The site on this target, a DUF3813 domain-containing protein from Bacillaceae, is a mostly helical surface where a few nonpolar side chains lie among amides and charged groups. A binder has to cover the nonpolar parts while offering partners to the polar groups it takes away from water.

Target sequence: MANNFMQQARNAMNRLTNMTNGGQNVSEQEKQAARNAIQSAYTSASPEEQEQLQQLEEQLNRHNQMQ

Starting antibody Fv: VH: QVQLQESGPGLVKPSETLSLTCTVSGGPVLGVSVLLGWIRQPPGKGLEWIGSILGYSLIYYNPSLKSRVTISVDTSKNQFSLKMNSMTAADTAVYYCARWDGRLFPGVSIREATAFEYWGQGTLVTVSS VL: QSALTQPPSVSGAPGQRVAISCTGSSAYIGADTSVHWYQQLPRTAPKLLIYGRSNRPSGVPDRFSGSQSGTSASLVITGLQPEDEADYFCQSTDSSISVWVFGTGTKVTVL

This is the structural model for those sequences.
């Protein structure tokens, strides 16, 4: 079955990127939503999806460092 | 090199609460592919899983212990902790903390990699008056 | 009863082959689960020996091998050496990844 949580994780990361491009500070609420989406996708992910989620997690961590 | 170290009292009185802390070095306590666990071993007996933290917020407990166990994380100290209420002599055991990081095991799904790679040395907790 | 059952002991002479079984219900050993194995030397913490049914972590000799079929898993030690005398535990997690269980343990004796 397709992992619908993968799309939710990508959407959450897109929201964070859009906030940064719009000159906004990324809130802890939005960062937590992204972590939750990544976690939800990971527990049922294939190995390829797990790698993609780890890359998204790295992107999220860079937002934390920028804050 | 990831290392884990348990700390806490070695002696607990009956009915009191055990508090143990595991300090992790060489890797984070939270991450989407990080599994943390508490496992105990009564003297001369087998291993018993107490509870696990998977990822950022998924916490699971052994159903037989769930009513008196709490596991928590302190990211500022890179530690995770075990609290167990209402201790009895049957809870005398060596207590281990343990960790797995899926980043070190590419190509293996989480369903196939629910193991513990690094363990602390263990701490003996004796329940006695 | 324990969810994962192992023989209490097995023995062999140096150089021989020994096998340790781990059996359980399909909730813990089946298509959606994987059995892992640990070696525990006296007065030490368990050491991961096999993960994901048959994978060896770096540093584990290839004389240790694991397999899983049906509701059973097996750890095989070939070329048995005196330092292999230890307790061995299997471990699994249910298919919902919510409960971890260890096997009853097997003491390996080298004669």
């Amino acid at each position: 079955m397709a992992n619908n949580f993968m799309q939710q994780a990508r959407n959450a990361m897109n929201r964070l990127t859009n906030m940064t491009n719009g000159g906004q500070n990324v809130s802890e609420q939005e960062k937590q939503a992204a972590r939750n989406a990544i976690q939800s996708a990971y527990t049922s992910a294939s190995p390829e999806e797990q790698e993609q989620l780890q890359q998204l997690e790295e992107q999220l961590n860079r937002h934390n460092q920028m804050q | 090199q990831v290392q884990l170290q348990e700390s806490g009292p070695g002696l607990v009185k009956p009915s009191e609460t055990l508090s143990l802390t595991c300090t992790v070095s060489g890797g984070p306590v939270l991450g989407v592919s990080v599994l943390l666990g508490w496992i105990r071993q009564p003297p001369g007996k087998g291993l018993e899983w107490i509870g696990s933290i998977l990822g950022y917020s998924l916490i699971y407990y052994n159903p037989s212990l769930k009513s008196r166990v709490t596991i928590s994380v302190d990211t500022s100290k890179n530690q995770f902790s075990l609290k167990m209420n209402s201790m009895t002599a049957a809870d005398t055991a060596v207590y281990y903390c343990a960790r797995w990081d899926g980043r070190l095991f590419p190509g293996v799904s989480i369903r196939e990699a629910t193991a513990f790679e690094y363990w602390g040395q263990g701490t003996l907790v004796t329940v006695s008056s | 009863q324990s969810a994962l059952t192992q023989p209490p002991s097995v023995s062999g002479a140096p150089g021989q082959r020994v096998a340790i079984s781990c059996t359980g219900s399909s909730a813990y050993i089946g298509a959606d689960t994987s059995v892992h194995w640990y070696q525990q030397l006296p007065r030490t913490a368990p050491k991961l020996l096999i993960y994901g049914r048959s994978n060896r972590p770096s540093g584990v000799p290839d004389r240790f091998s694991g397999s899983q079929s049906g509701t059973s898993a097996s750890l095989v030690i070939t070329g048995l050496q005196p330092e292999d005398e230890a307790d061995y535990f299997c471990q699994s997690t249910d298919s919902s990844i919510s409960v971890w269980v260890f096997g009853t343990g097997t003491k390996v004796t080298v004669l």

Every structure here is a prediction, and every statement about binding is inferred from those structures, with nothing measured. Numbering runs sequentially along each chain. Each mutant is built on and compared with the reference, the best design so far.

## Heavy-chain Y56E/S109L

Y56E/S109L is predicted to bind far more weakly than the starting design. In the reference, heavy-chain Y56 in CDR-H2 lies against target R35 and E57, hydrogen-bonds to E57 and reaches target Q39 through its backbone. Heavy-chain S109 in CDR-H3 rests on target P47. The mutant has no reliable placement. Glutamate removes the ring and brings negative charge toward E57, while leucine may crowd P47, so either could be responsible.

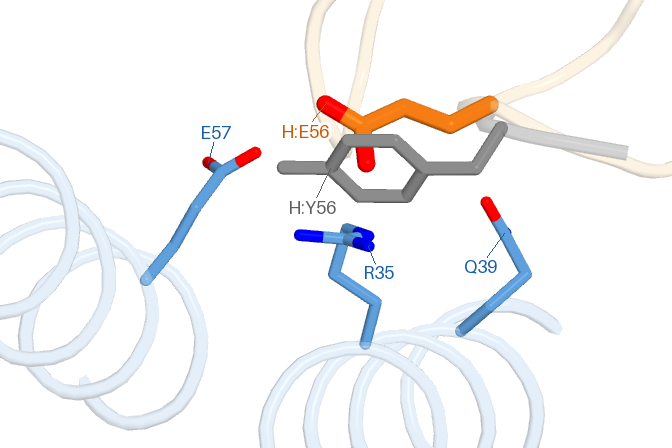
Heavy-chain Y56E, laid onto the reference pose near target R35, Q39 and E57, with the old side chain gray, the new one orange and target residues blue. These views use one predicted model apiece and draw its polar contacts as dashes; only those that persist from model to model count as bonds in the text.

## Heavy-chain V32I/S57N

With V32I/S57N, predicted binding is stronger. Heavy-chain V32 in CDR-H1 sits against target I38, Q39, Y42 and E57, with a backbone hydrogen bond to E57. Isoleucine keeps all of this and extends to target Q54, plausibly filling spare room with its extra carbon. Heavy-chain N57 brushes target N36 and Q39, where serine had no steady contact. The credit cannot be divided, and both mutations enter the reference.

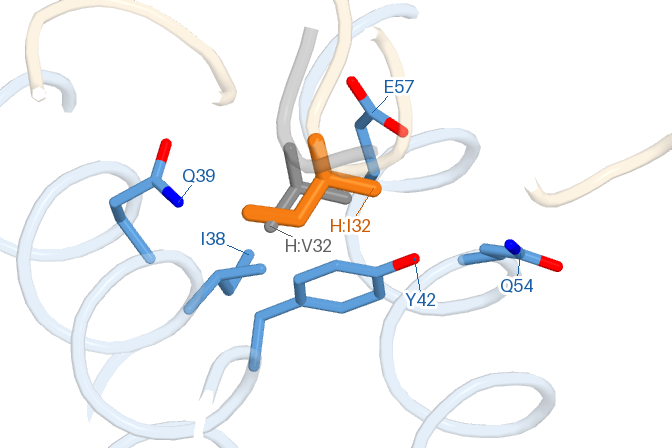
Heavy-chain V32I with target I38, Q39, Y42, Q54 and E57.

## Heavy-chain L58Q/R103S

L58Q/R103S makes predicted binding much weaker. Heavy-chain L58 leans on target Q39, while heavy-chain R103 lies along target Q54, hydrogen-bonds to its backbone and forms a salt bridge with target E58. The mutant cannot be placed with confidence. Serine has neither the reach nor the charge for that bridge, a likely cost, although making position 58 polar may also matter.

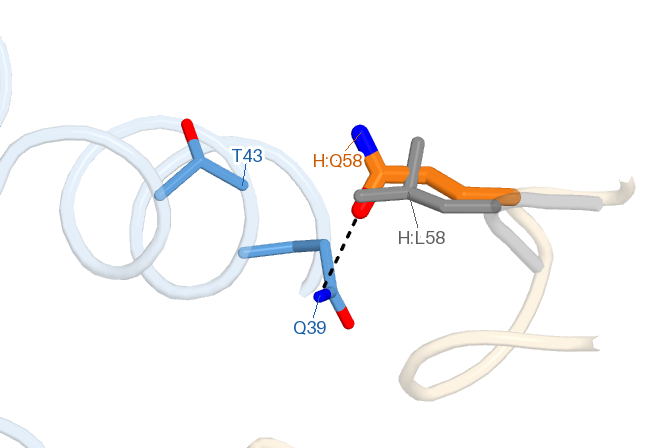
Heavy-chain L58Q with target Q39 and T43.

## Heavy-chain G102K/I110M

The G102K/I110M mutant is predicted to bind more weakly. Heavy-chain K102 gains a hydrogen bond to target Q50, where glycine only grazed target Q54. Heavy-chain M110, however, keeps only isoleucine's contact with target T43, losing target Y42 and the backbone bond to Q50. The backbone bond from heavy-chain V108 to Q50 goes too. One new side-chain bond apparently does not make up for a loosened CDR-H3.

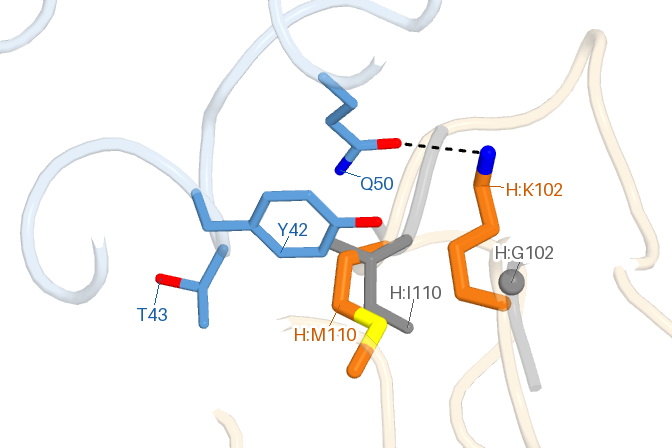
Heavy-chain I110M and G102K with target Y42, T43 and Q50.

## Light-chain D94T

For D94T in CDR-L3, predicted binding is weaker. Neither aspartate nor threonine makes steady contact with the target, so the contacts do not explain the result. An indirect effect on loop shape is possible.

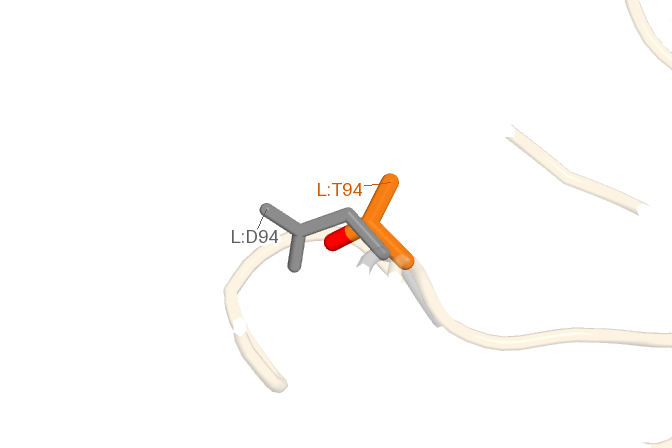
Light-chain D94T, with no target residue near enough to be drawn.

## Heavy-chain G107A

G107A alone is predicted to bind far more weakly. Heavy-chain G107 just skims target P47, yet adding a methyl group leaves the complex without a dependable pose. CDR-H3 may need a backbone conformation that favors glycine, or there may be no room for a side chain.

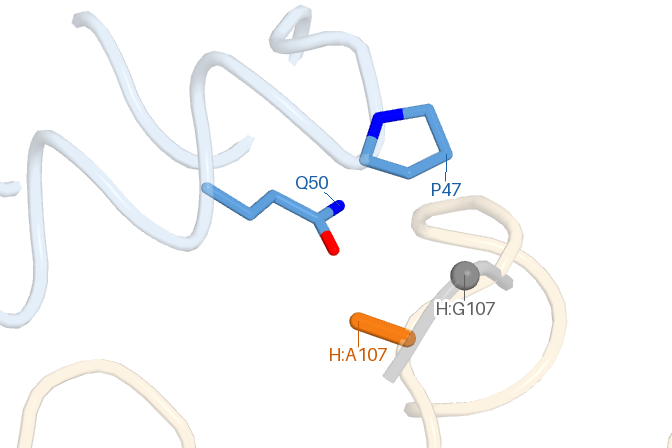
Heavy-chain G107A with target P47 and Q50.

## Heavy-chain S33T/S109T

Predicted binding is much weaker for S33T/S109T. Heavy-chain S33 and S109 rest against target Y42 and P47 respectively, and the mutant has no trustworthy placement. Threonine retains the hydroxyl but adds a branch next to the backbone, which one or both positions may be too tight to accept.

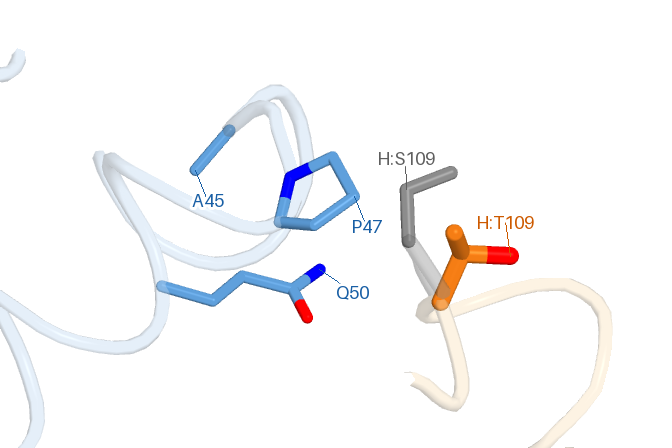
Heavy-chain S109T with target A45, P47 and Q50.

## Heavy-chain Y56K

Y56K is predicted to bind much more weakly. No reliable pose remains to replace tyrosine's contacts with target R35, Q39 and E57. Lysine could in principle pair with E57, but it would also approach the positive R35. Both charges have now fared badly here, this one in isolation, which suggests that the position needs tyrosine's broad, neutral ring and perhaps its hydroxyl.

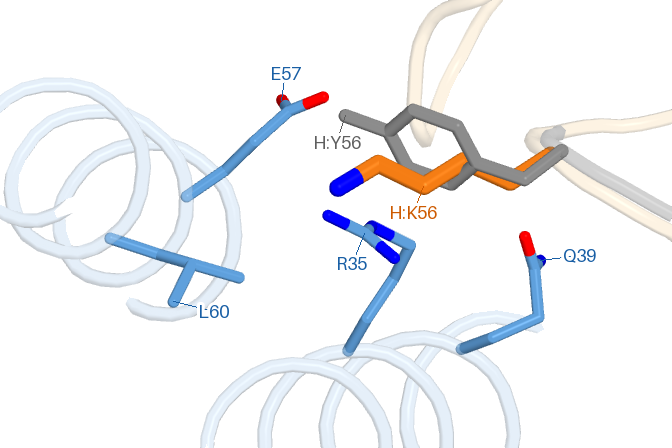
Heavy-chain Y56K, laid onto the reference pose, with target R35, Q39, E57 and L60.

## Heavy-chain I32Y/I110Q

With I32Y/I110Q, predicted binding becomes far weaker. The two heavy-chain isoleucines both contact target Y42 in the reference, and the mutant finds no convincing pose. Tyrosine may be too large for the space by target I38 and Q39, and glutamine puts a polar group where a branched hydrocarbon covered Y42 and T43. Their effects cannot be separated.

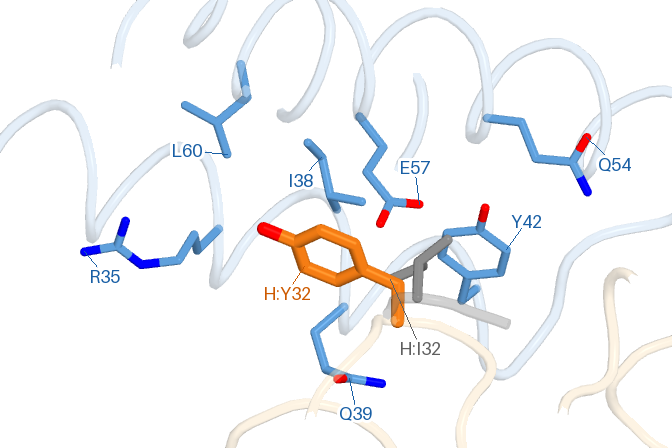
Heavy-chain I32Y with target R35, I38, Q39, Y42, Q54, E57 and L60.

## Heavy-chain S33M/L54N

S33M/L54N is predicted to bind far more weakly. Heavy-chain S33 adjoins target Y42, and heavy-chain L54 lightly touches target Q39 and T43. The mutant's placement is too uncertain to give new contacts. Methionine may fit poorly in serine's place, or the leucine may be supporting the loops.

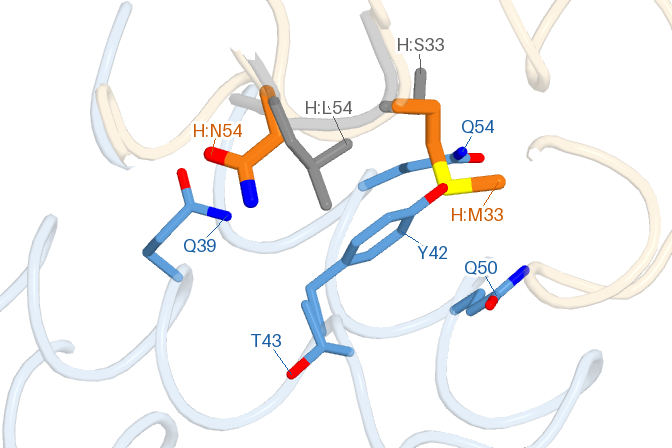
Heavy-chain S33M and L54N, laid onto the reference pose, with target Q39, Y42, T43, Q50 and Q54.

## Heavy-chain S33A/L58I

S33A/L58I also gives much weaker predicted binding. These modest changes affect the contacts with target Y42 and Q39 respectively, and no credible pose results. Alanine is smaller than serine, so crowding cannot explain every result at heavy-chain position 33. Serine's combination of small size and a hydroxyl may matter, or the altered branching at position 58 may be the cause here.

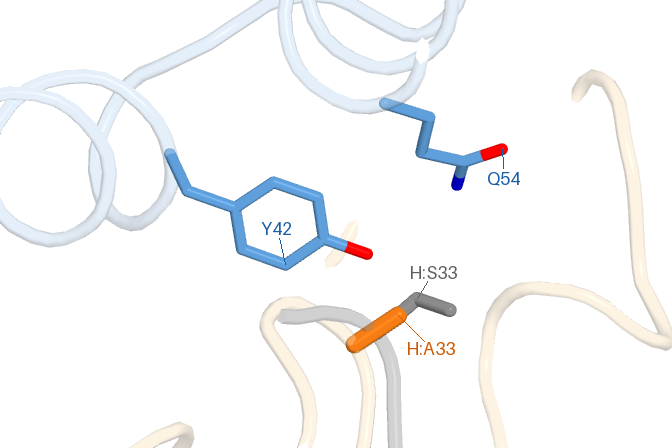
Heavy-chain S33A with target Y42 and Q54.

## Heavy-chain I32V/S109N

The I32V/S109N mutant is predicted to bind far more weakly. Restoring heavy-chain V32 gives up target Q54 but keeps the other contacts at that position. Heavy-chain N109 only grazes target P47 and Q50, and both V108 and I110 in the same loop lose their backbone bonds to Q50. A new hydrogen bond from heavy-chain N57 to target N36 does not compensate. Asparagine probably unsettles CDR-H3, though the reversion may contribute.

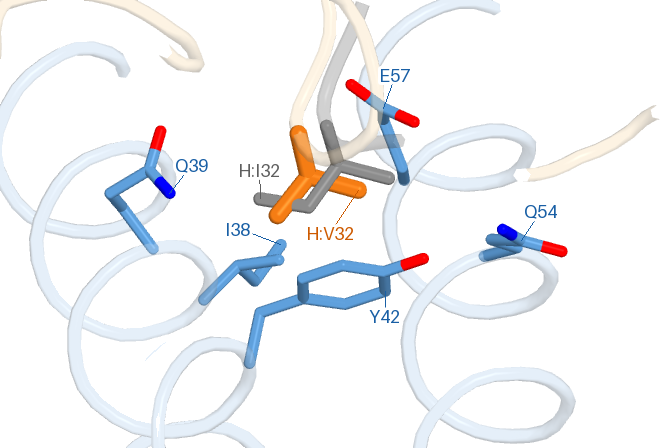
Heavy-chain I32V with target I38, Q39, Y42, Q54 and E57.

## Heavy-chain G102N

G102N is predicted to bind more tightly. Glycine made only glancing contact with target Q54, whereas asparagine also reaches lightly to target Y42 and Q50. A short, neutral amide plausibly suits this glutamine-rich surface, though such faint contacts are only a partial explanation. The gain belongs to this single mutation, which joins the reference.

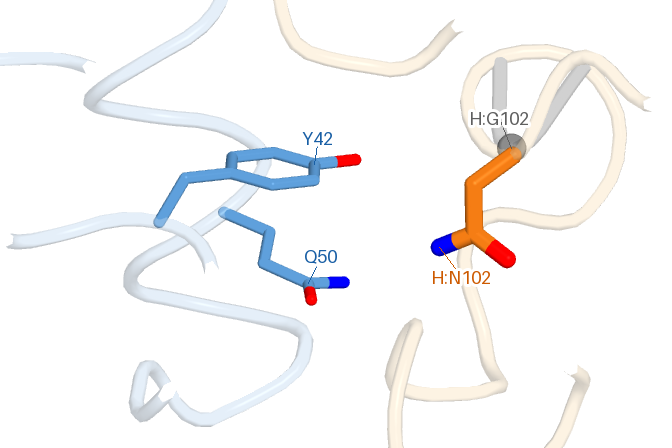
Heavy-chain G102N with target Y42 and Q50.

## Heavy-chain G31R/Y60N

For G31R/Y60N, predicted binding is stronger. Heavy-chain R31 settles against target E57, which glycine hardly reached. The opposite charges may help, although no salt bridge is modelled. Heavy-chain position 60 has no steady target contact before or after.

Other heavy-chain contacts shift: S33 moves from target Y42 to Q54, Y56 gains target I38, and N57 forms a backbone hydrogen bond to target Q39. Meanwhile L58 leaves Q39 and I110 leaves target T43. Either mutation could drive this rearrangement, and both are carried forward.

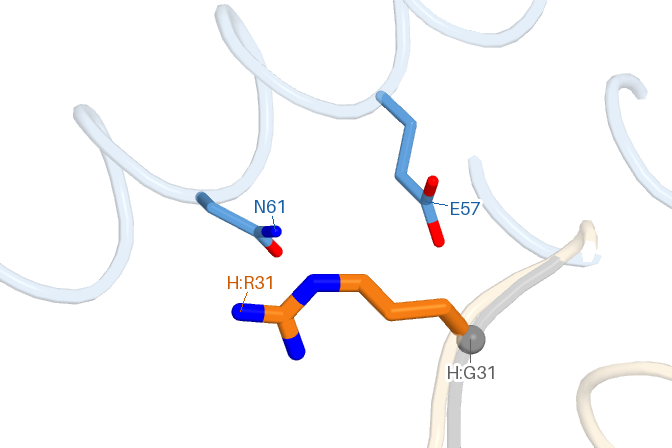
Heavy-chain G31R with target E57 and N61.

## Heavy-chain S33T/R111T

S33T/R111T is predicted to bind more weakly. Heavy-chain T33 keeps target Q54 and adds Y42, and heavy-chain N57 gains a hydrogen bond to target N36. In CDR-H3, though, T111 loses arginine's contact with target T43, S109 leaves target P47, and I110 loses its backbone bond to target Q50. The weakened grip of this loop seems to outweigh the gains, and the reference stands.

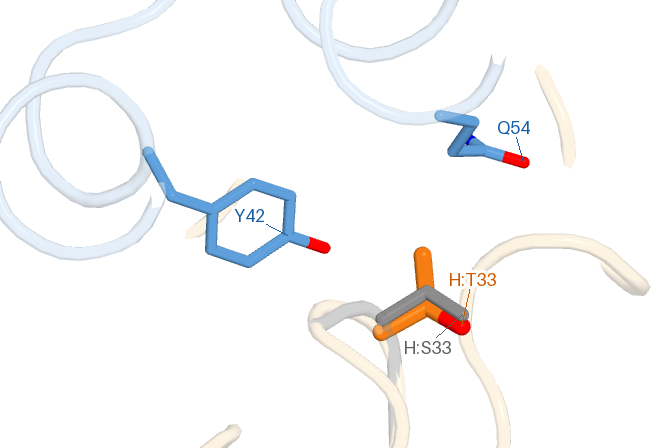
Heavy-chain S33T with target Y42 and Q54.

## What this target wants

The best design carries heavy-chain G31R/V32I/S57N/Y60N/G102N. It is predicted to bind far more tightly than the start, with moderate confidence in its interface.

Final design: VH: QVQLQESGPGLVKPSETLSLTCTVSGGPVLRISVLLGWIRQPPGKGLEWIGSILGYNLINYNPSLKSRVTISVDTSKNQFSLKMNSMTAADTAVYYCARWDNRLFPGVSIREATAFEYWGQGTLVTVSS VL: QSALTQPPSVSGAPGQRVAISCTGSSAYIGADTSVHWYQQLPRTAPKLLIYGRSNRPSGVPDRFSGSQSGTSASLVITGLQPEDEADYFCQSTDSSISVWVFGTGTKVTVL

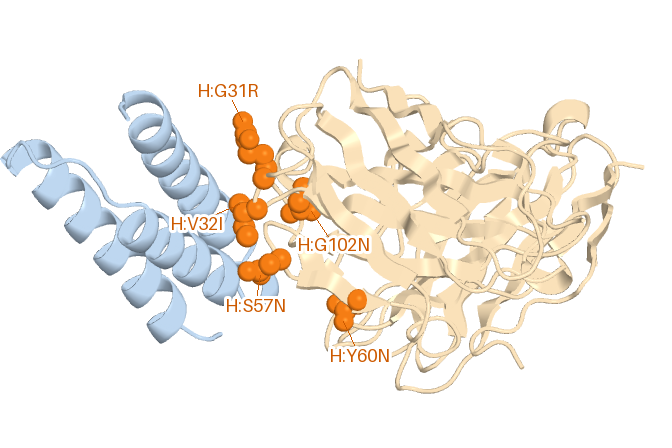
The whole final complex, with the target pale blue, the binder pale orange and side chains that differ from the start as orange spheres.

The predictions favor branched nonpolar side chains around target Y42, supplied by heavy-chain I32, which also covers target I38 and Q39, and by heavy-chain I110. They favor tyrosine at heavy-chain 56, between target R35 and E57, and arginines at heavy-chain 31 and 103 facing the acidic E57 and E58. Heavy-chain R111 and light-chain I97 cover target T43.

Target Q39 and Q50 call for hydrogen bonds. In the final model, the backbones of heavy-chain Y56 and N57 serve Q39, while heavy-chain N102 and the backbone of I110 serve Q50. Every mutant modelled as losing that last bond has weaker predicted binding, even with new bonds elsewhere.

The predictions argue against charge at heavy-chain 56, and for keeping heavy-chain G107 and light-chain D94 despite their little or no target contact. Heavy-chain S33 and S109 are also best left as serines, though they were only ever changed alongside other mutations.